Student: The target is dihydromonapterin reductase from Gammaproteobacteria. Its site consists of a strand with neighboring helices and loops, and the binder is a 64-residue miniprotein.

Target: MKSTTPGLRAIIHNASAWLPEKSGTPLSETLSCMLQIHVNAPYLLNHALLDLLRGHGHAAGDIIHFTDYVVERGSDKHIAYAASKAALDNMTRSFARKLAPEVKVNAIAPAMILFNEDDDAEYRQQALNKSLMKIAPGEKEVIDLIDYLLTSCYVTGRTFAVDGGRPLR

Starting binder: RLREHPRQSDEEGLPALFFRHGDDIVVLWNPPADADLARAVREVRRAARRIVEEGLDIVPIRLN

Predicted structure:
Amino acid sequence: MKSTTPGLRAIIHNASAWLPEKSGTPLSETLSCMLQIHVNAPYLLNHALLDLLRGHGHAAGDIIHFTDYVVERGSDKHIAYAASKAALDNMTRSFARKLAPEVKVNAIAPAMILFNEDDDAEYRQQALNKSLMKIAPGEKEVIDLIDYLLTSCYVTGRTFAVDGGRPLR
Amino acid sequence: RLREHPRQSDEEGLPALFFRHGDDIVVLWNPPADADLARAVREVRRAARRIVEEGLDIVPIRLN
């Protein structure tokens, strides 16, 4: 058994869903759904594709998880969601330990503000005030971080917050 | 710089998007919430092996 061709360079776990306990969905179903998307799927896919992951040049292979800043704060309205993201956050470190040095495993914890065209100025100002940087940074901040992680040869096992300092308010 | 476009997976019914960036192949995992994960994982692995071992081309769908 030998791989002599390019393999998978990276696995990016982009799936996310968000259900509050007051969504009208039964509580057990809400919990199962959050675990399915954020825990079961990344766990199973990482194991299933591991033998195909290959670095290129000086870069190791990469697994990137998307977590959430609420892991550290908790949430009173999205308990199942926050719990599932905390599990994913721990799996980031566990897979990093297991797969080093051939594969790097990191997480991005975004808290990005996106506005609808019909949001009024008061709403926009209140949302922006939830972070220290008080701007809506767009997708570019996350895309640039992904590019950094893919090119790094030294960073693994870390969660990178892209949240404008929100947890410190 | 990577762009994410989940068009290839949707057309073949796969819960993932594969795209080529230079010589590298990257997978974005995006299963629906109600997916049969065991089946979805097997199908994504099968597709990944074909792309890696057979050299099939994947072109990301780009928006102008």

How should I read the comparisons?

Tutor: Every structure and outcome here is a computed view of the interface, with no laboratory measurement behind it. At the start, the binder's second strand pairs with the target's backbone from R9 to A15, while its second helix lies against target residues including L44, L45 and L49. Each round makes a replacement in the incumbent, the best design so far.

Student: Binder F18, in the first strand, rests against target L8. What's the likely effect of F18L?

Tutor: Likely a large gain in binding, and this becomes the incumbent. L18 has no steady target contact, but the pose shifts: binder I25, A33 and V41 gain contacts with target P6, C33 and A48, respectively, while some contacts with target Q36 and N40 disappear. The smaller side chain may let the binder settle differently.

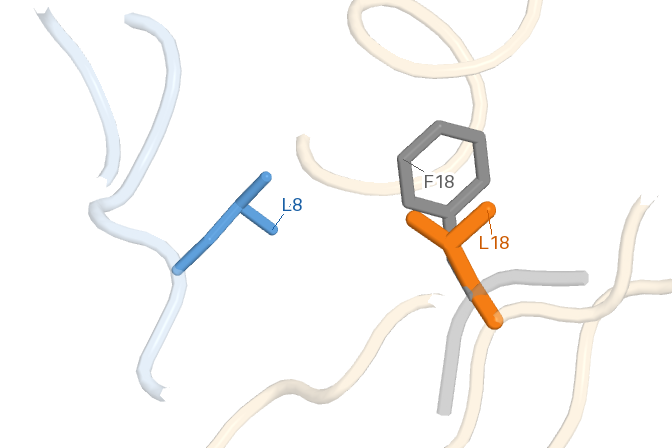
F18L beside target L8, with the old side chain gray, the new one orange and target residues blue. Each close-up shows one of several predicted models, with close polar atoms joined by dashes; some don't hold up in repeat predictions, and the text doesn't count them.

Student: Binder I25, in the second strand, touches target P6 and L8 and pairs with the backbone of R9. Is I25Q enhancing, neutral or detrimental for affinity?

Tutor: Strongly detrimental, by prediction. Q25 keeps the pairing and the L8 contact but loses P6. The pose shifts and binder R49 loses its hydrogen bond to target T5, although binder D24 gains a salt bridge to target R9. This loop surface probably suits a nonpolar side chain.

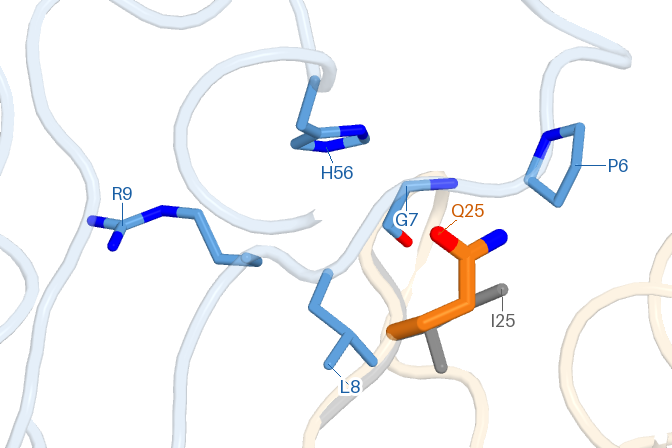
I25Q with target P6, G7, L8, R9 and H56.

Student: In the second helix, binder R49 contacts target T4 and hydrogen-bonds to T5. With R49V, is binding increased, decreased or unchanged?

Tutor: Predicted binding is decreased, so arginine stays. Valine still touches T5, but is presumably too short to reach T4, and its side chain cannot hydrogen-bond.

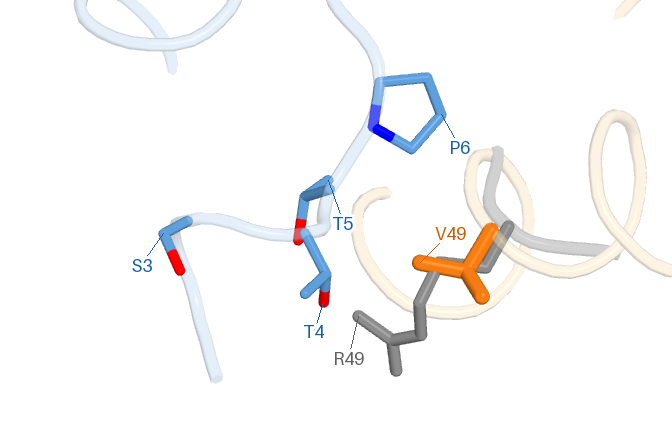
R49V with target S3, T4, T5 and P6.

Student: Binder V27 pairs with the backbone of target A10 and I12 and touches L8 and I11. Does V27I make the association less stable?

Tutor: Yes, the modelled association is much less stable. Isoleucine retains the pairing and the I11 contact but loses L8, while binder D24 gains a salt bridge to target R9. Perhaps this strand position has little room for another carbon.

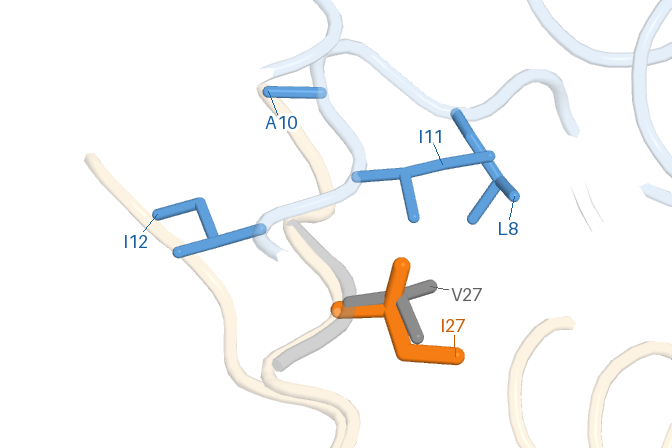
V27I with target L8, A10, I11 and I12.

Student: Binder V52, in the second helix, sits against target P6. What's the likely effect of V52R?

Tutor: Likely no real change, and the incumbent stands. Arginine also touches P6, possibly using the nonpolar stretch of its side chain as a substitute for valine.

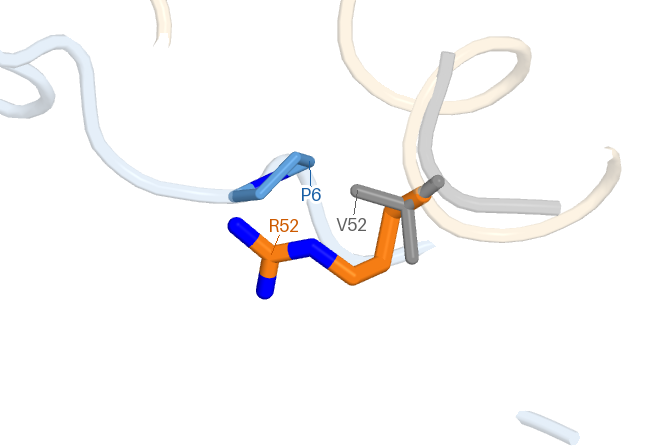
V52R beside target P6.

Student: Binder D24, in the second strand, touches target R9 and hydrogen-bonds to H58. How would you classify D24L for affinity?

Tutor: It is predicted to be very detrimental. Leucine contacts target R9 and L150 but gives up the hydrogen bond. The pose shifts, separating binder V26 from target A10 and binder A48 from target P6. A small acidic residue seems better suited to arginine and histidine neighbors.

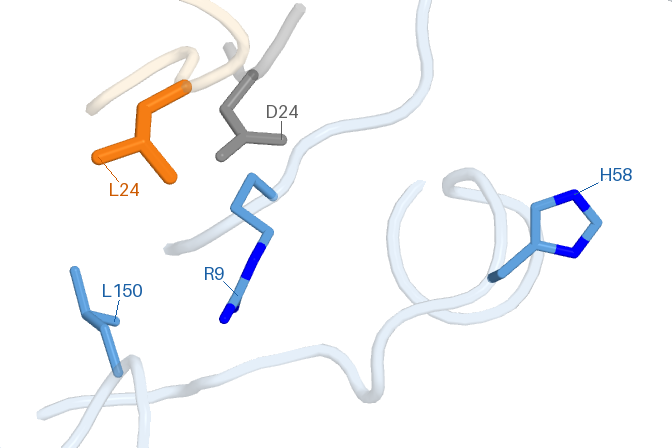
D24L with target R9, H58 and L150.

Student: From the second helix, binder R45 touches target L49 and L52, hydrogen-bonds to the backbone of target A48 and forms a salt bridge with D51. Does binding rise, fall or hold with R45H?

Tutor: It is expected to fall sharply. No reliable pose emerges, so the new contacts are unknown. Histidine is shorter and mostly uncharged, and probably cannot reproduce arginine's combination of reach, packing and charge.

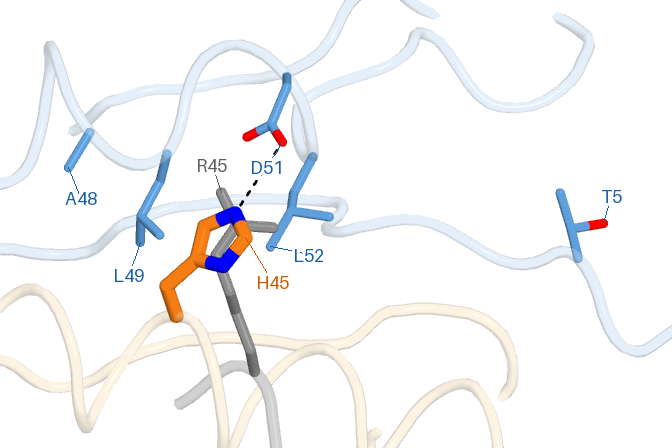
R45H with target T5, A48, L49, D51 and L52.

Student: Binder L28, in the pairing strand, leans on target I12. Does L28I destabilize the association?

Tutor: No, the computed association becomes more stable, and I28 joins the incumbent. It still touches I12, and binder V27 loses target L8, so the contacts don't explain the gain. Isoleucine's general preference for strands may contribute.

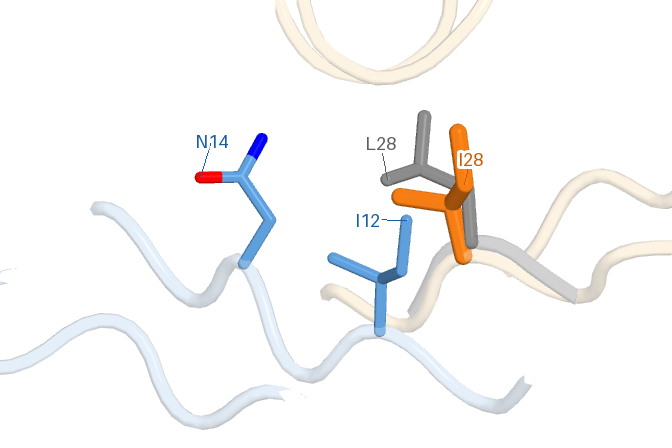
L28I with target I12 and N14.

Student: Binder L18 only grazes target L8. What is L18F likely to do?

Tutor: Likely a large loss in binding, so leucine stays. Phenylalanine also makes scant contact with L8, but the pose shifts. Among several exchanged contacts, binder I25 loses target P6 and binder A33 loses target C33. This mirrors the first round, suggesting that position 18 acts through the binder's placement.

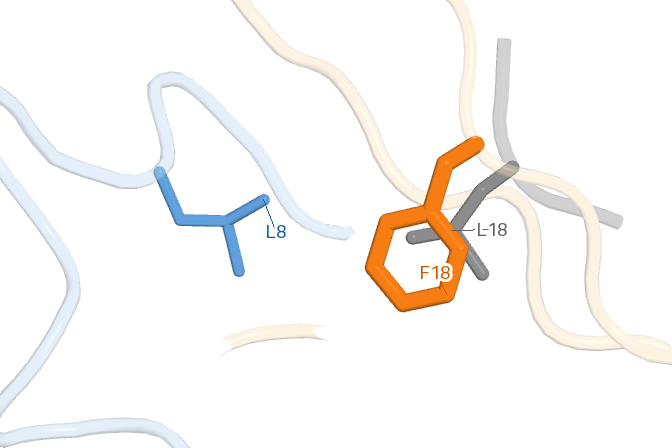
L18F beside target L8.

Student: Binder A33, in a loop, nestles against target C33, Q36 and I37. Is A33Q enhancing, neutral or detrimental?

Tutor: Detrimental to predicted affinity. Glutamine keeps C33 and I37 but loses Q36, and binder R49 loses target T4. Alanine's small size probably fits this helix surface better.

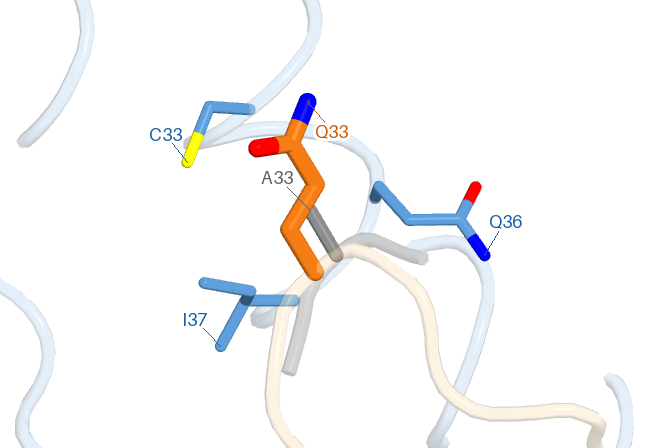
A33Q with target C33, Q36 and I37.

Student: Binder W29 pairs with the backbone of target I12 and N14 and touches H13, L45 and L49. Is binding increased, decreased or unchanged by W29L?

Tutor: Increased, in the prediction, and L29 is carried forward. It keeps the pairing and contacts target I11 and L45, while a shift in pose brings binder P31 onto L45 too. Leucine may fit between the target's strand and helix more comfortably than the bulky ring.

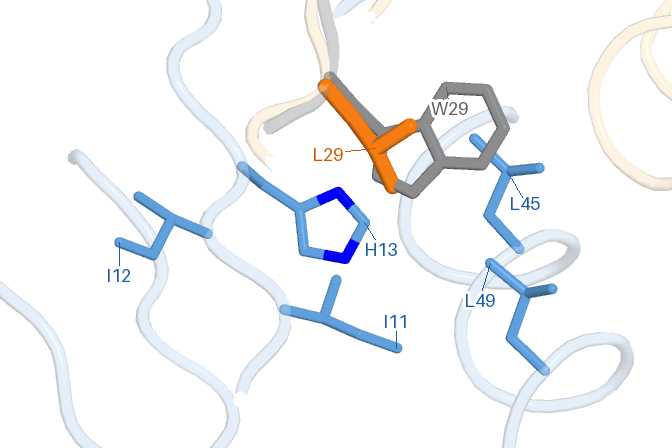
W29L with target I11, I12, H13, L45 and L49.

Student: With binder L29 now against target I11 and L45, does L29E make the association less stable?

Tutor: Yes, far less stable as modelled. The pose shifts, and glutamate has only a hydrogen bond to target N14, losing both the packing and the backbone pairing. Binder V27 and P31 also lose nonpolar contacts. Burying a charge here is probably too costly.

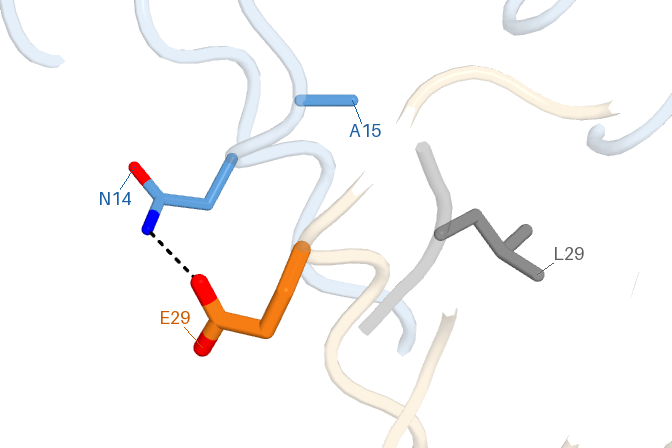
L29E with target N14 and A15, the old binder overlaid on the new pose.

Student: Binder D10, in the first helix, has no consistent target contact. What's the likely effect of D10R?

Tutor: Likely little change in binding, so D10 stays. The pose shifts, and arginine hydrogen-bonds to target N14 and touches S16. Those contacts may only repay the cost of ordering a flexible side chain and displacing water.

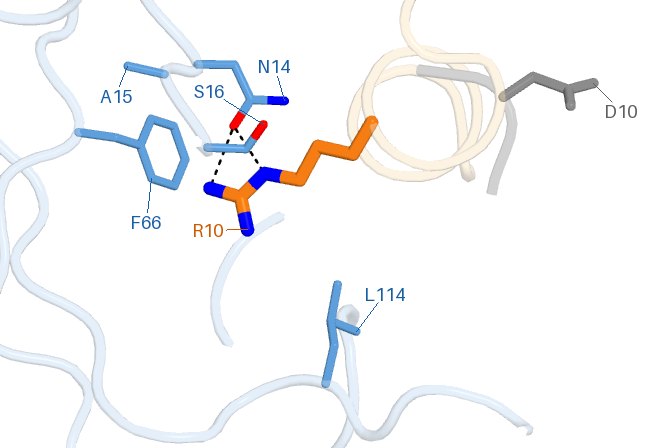
D10R with target N14, A15, S16, F66 and L114, the old binder overlaid on the new pose.

Student: Back at binder L29, which contacts target I11 and L45, how would you classify L29Q for affinity?

Tutor: The prediction is strongly detrimental, with no trustworthy pose to inspect. Since neutral glutamine fares poorly as glutamate does, the difficulty appears to be polarity, beyond charge alone.

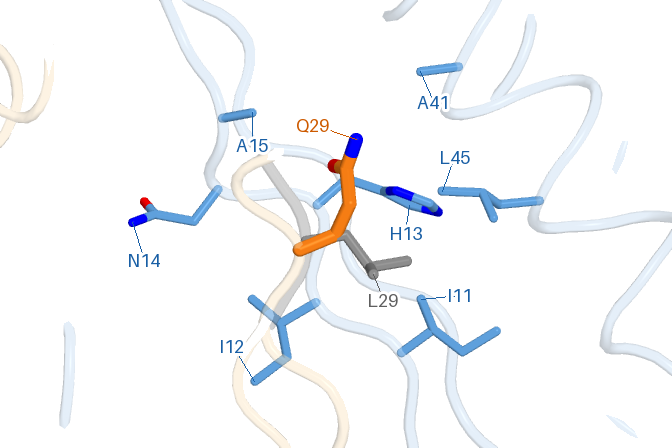
L29Q with target I11, I12, H13, N14, A15, A41 and L45.

Student: Binder P6, in the first helix, makes no lasting contact with the target. Does P6M increase binding, decrease it or leave it unchanged?

Tutor: Computed binding increases, giving a new incumbent. Methionine reaches target I12, N14, F66 and I143. Binder L2 also gains target I143 and I146, and binder R3 gains target E139. A flexible nonpolar side chain plausibly fills this largely hydrophobic patch, and removing proline may help the helix.

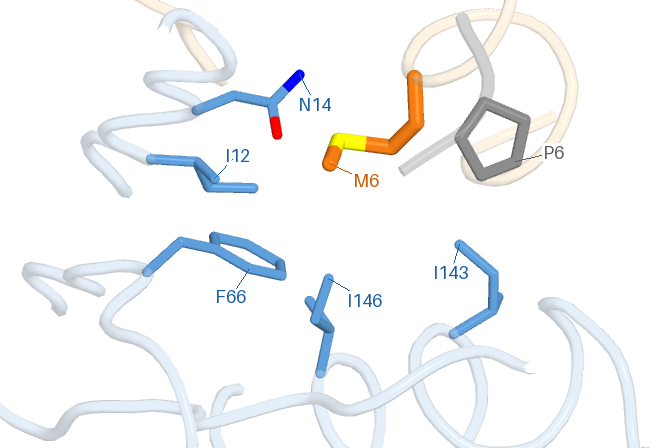
P6M with target I12, N14, F66, I143 and I146, the old binder overlaid on the new pose.

Student: Binder S9, in the same helix, just brushes target N14. Does S9Q make the association less stable?

Tutor: No, predicted stability is about the same, and serine stays. Glutamine hydrogen-bonds to N14 and binder N30 gains target A15, but binder D10 loses the hydrogen bond it makes to N14 in the incumbent. One polar contact may simply replace another.

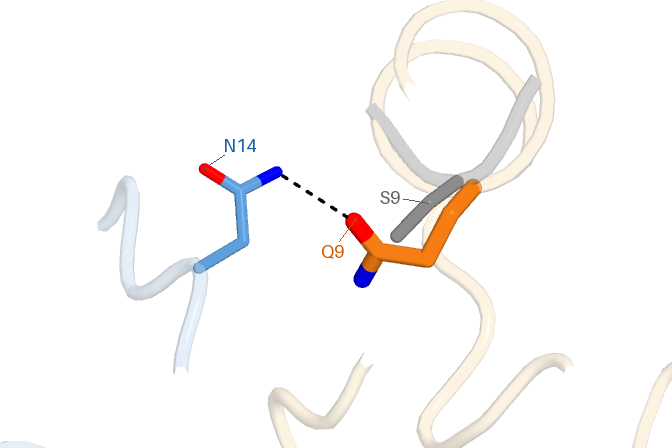
S9Q beside target N14.

Student: Which design comes out best overall?

Tutor: The one carrying P6M+F18L+L28I+W29L. It is predicted to bind far better than the start, with a confidently modelled interface.

Final binder: RLREHMRQSDEEGLPALLFRHGDDIVVILNPPADADLARAVREVRRAARRIVEEGLDIVPIRLN

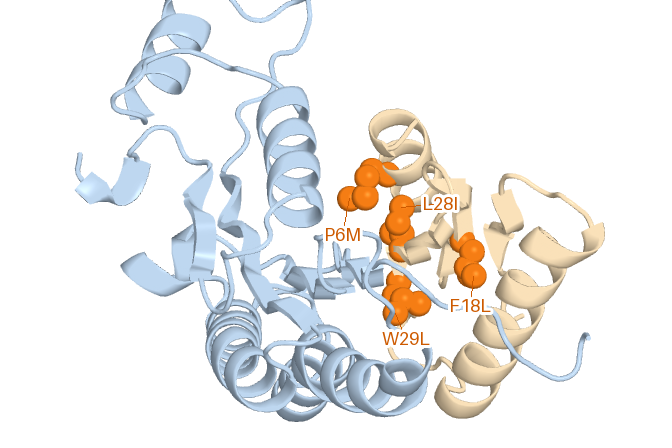
The final complex, with the target pale blue, the binder pale orange and side chains differing from the start as orange spheres.

Student: What does this target want from a binder?

Tutor: The predictions favor a binder strand paired along target R9 to N14, with polar D24 followed by closely fitting nonpolar residues, notably I25, V27, I28 and L29. Shape seems to matter, since even similar side chains fare differently at 27 and 28.

Around that strand, they favor binder M6 against the patch at target I12, F66 and I143, a small A33, and leucine over phenylalanine at 18. In the second helix, they favor long, charged side chains: binder R45 for target D51 and the A48 backbone, and binder R49 for target T5.

They disfavor glutamine at binder positions 25, 29 and 33, glutamate at 29, extra bulk at 27, and giving up the hydrogen bonds at 24, 45 or 49. Positions 9, 10 and 52 tolerate the longer polar side chains tried, with no predicted gain.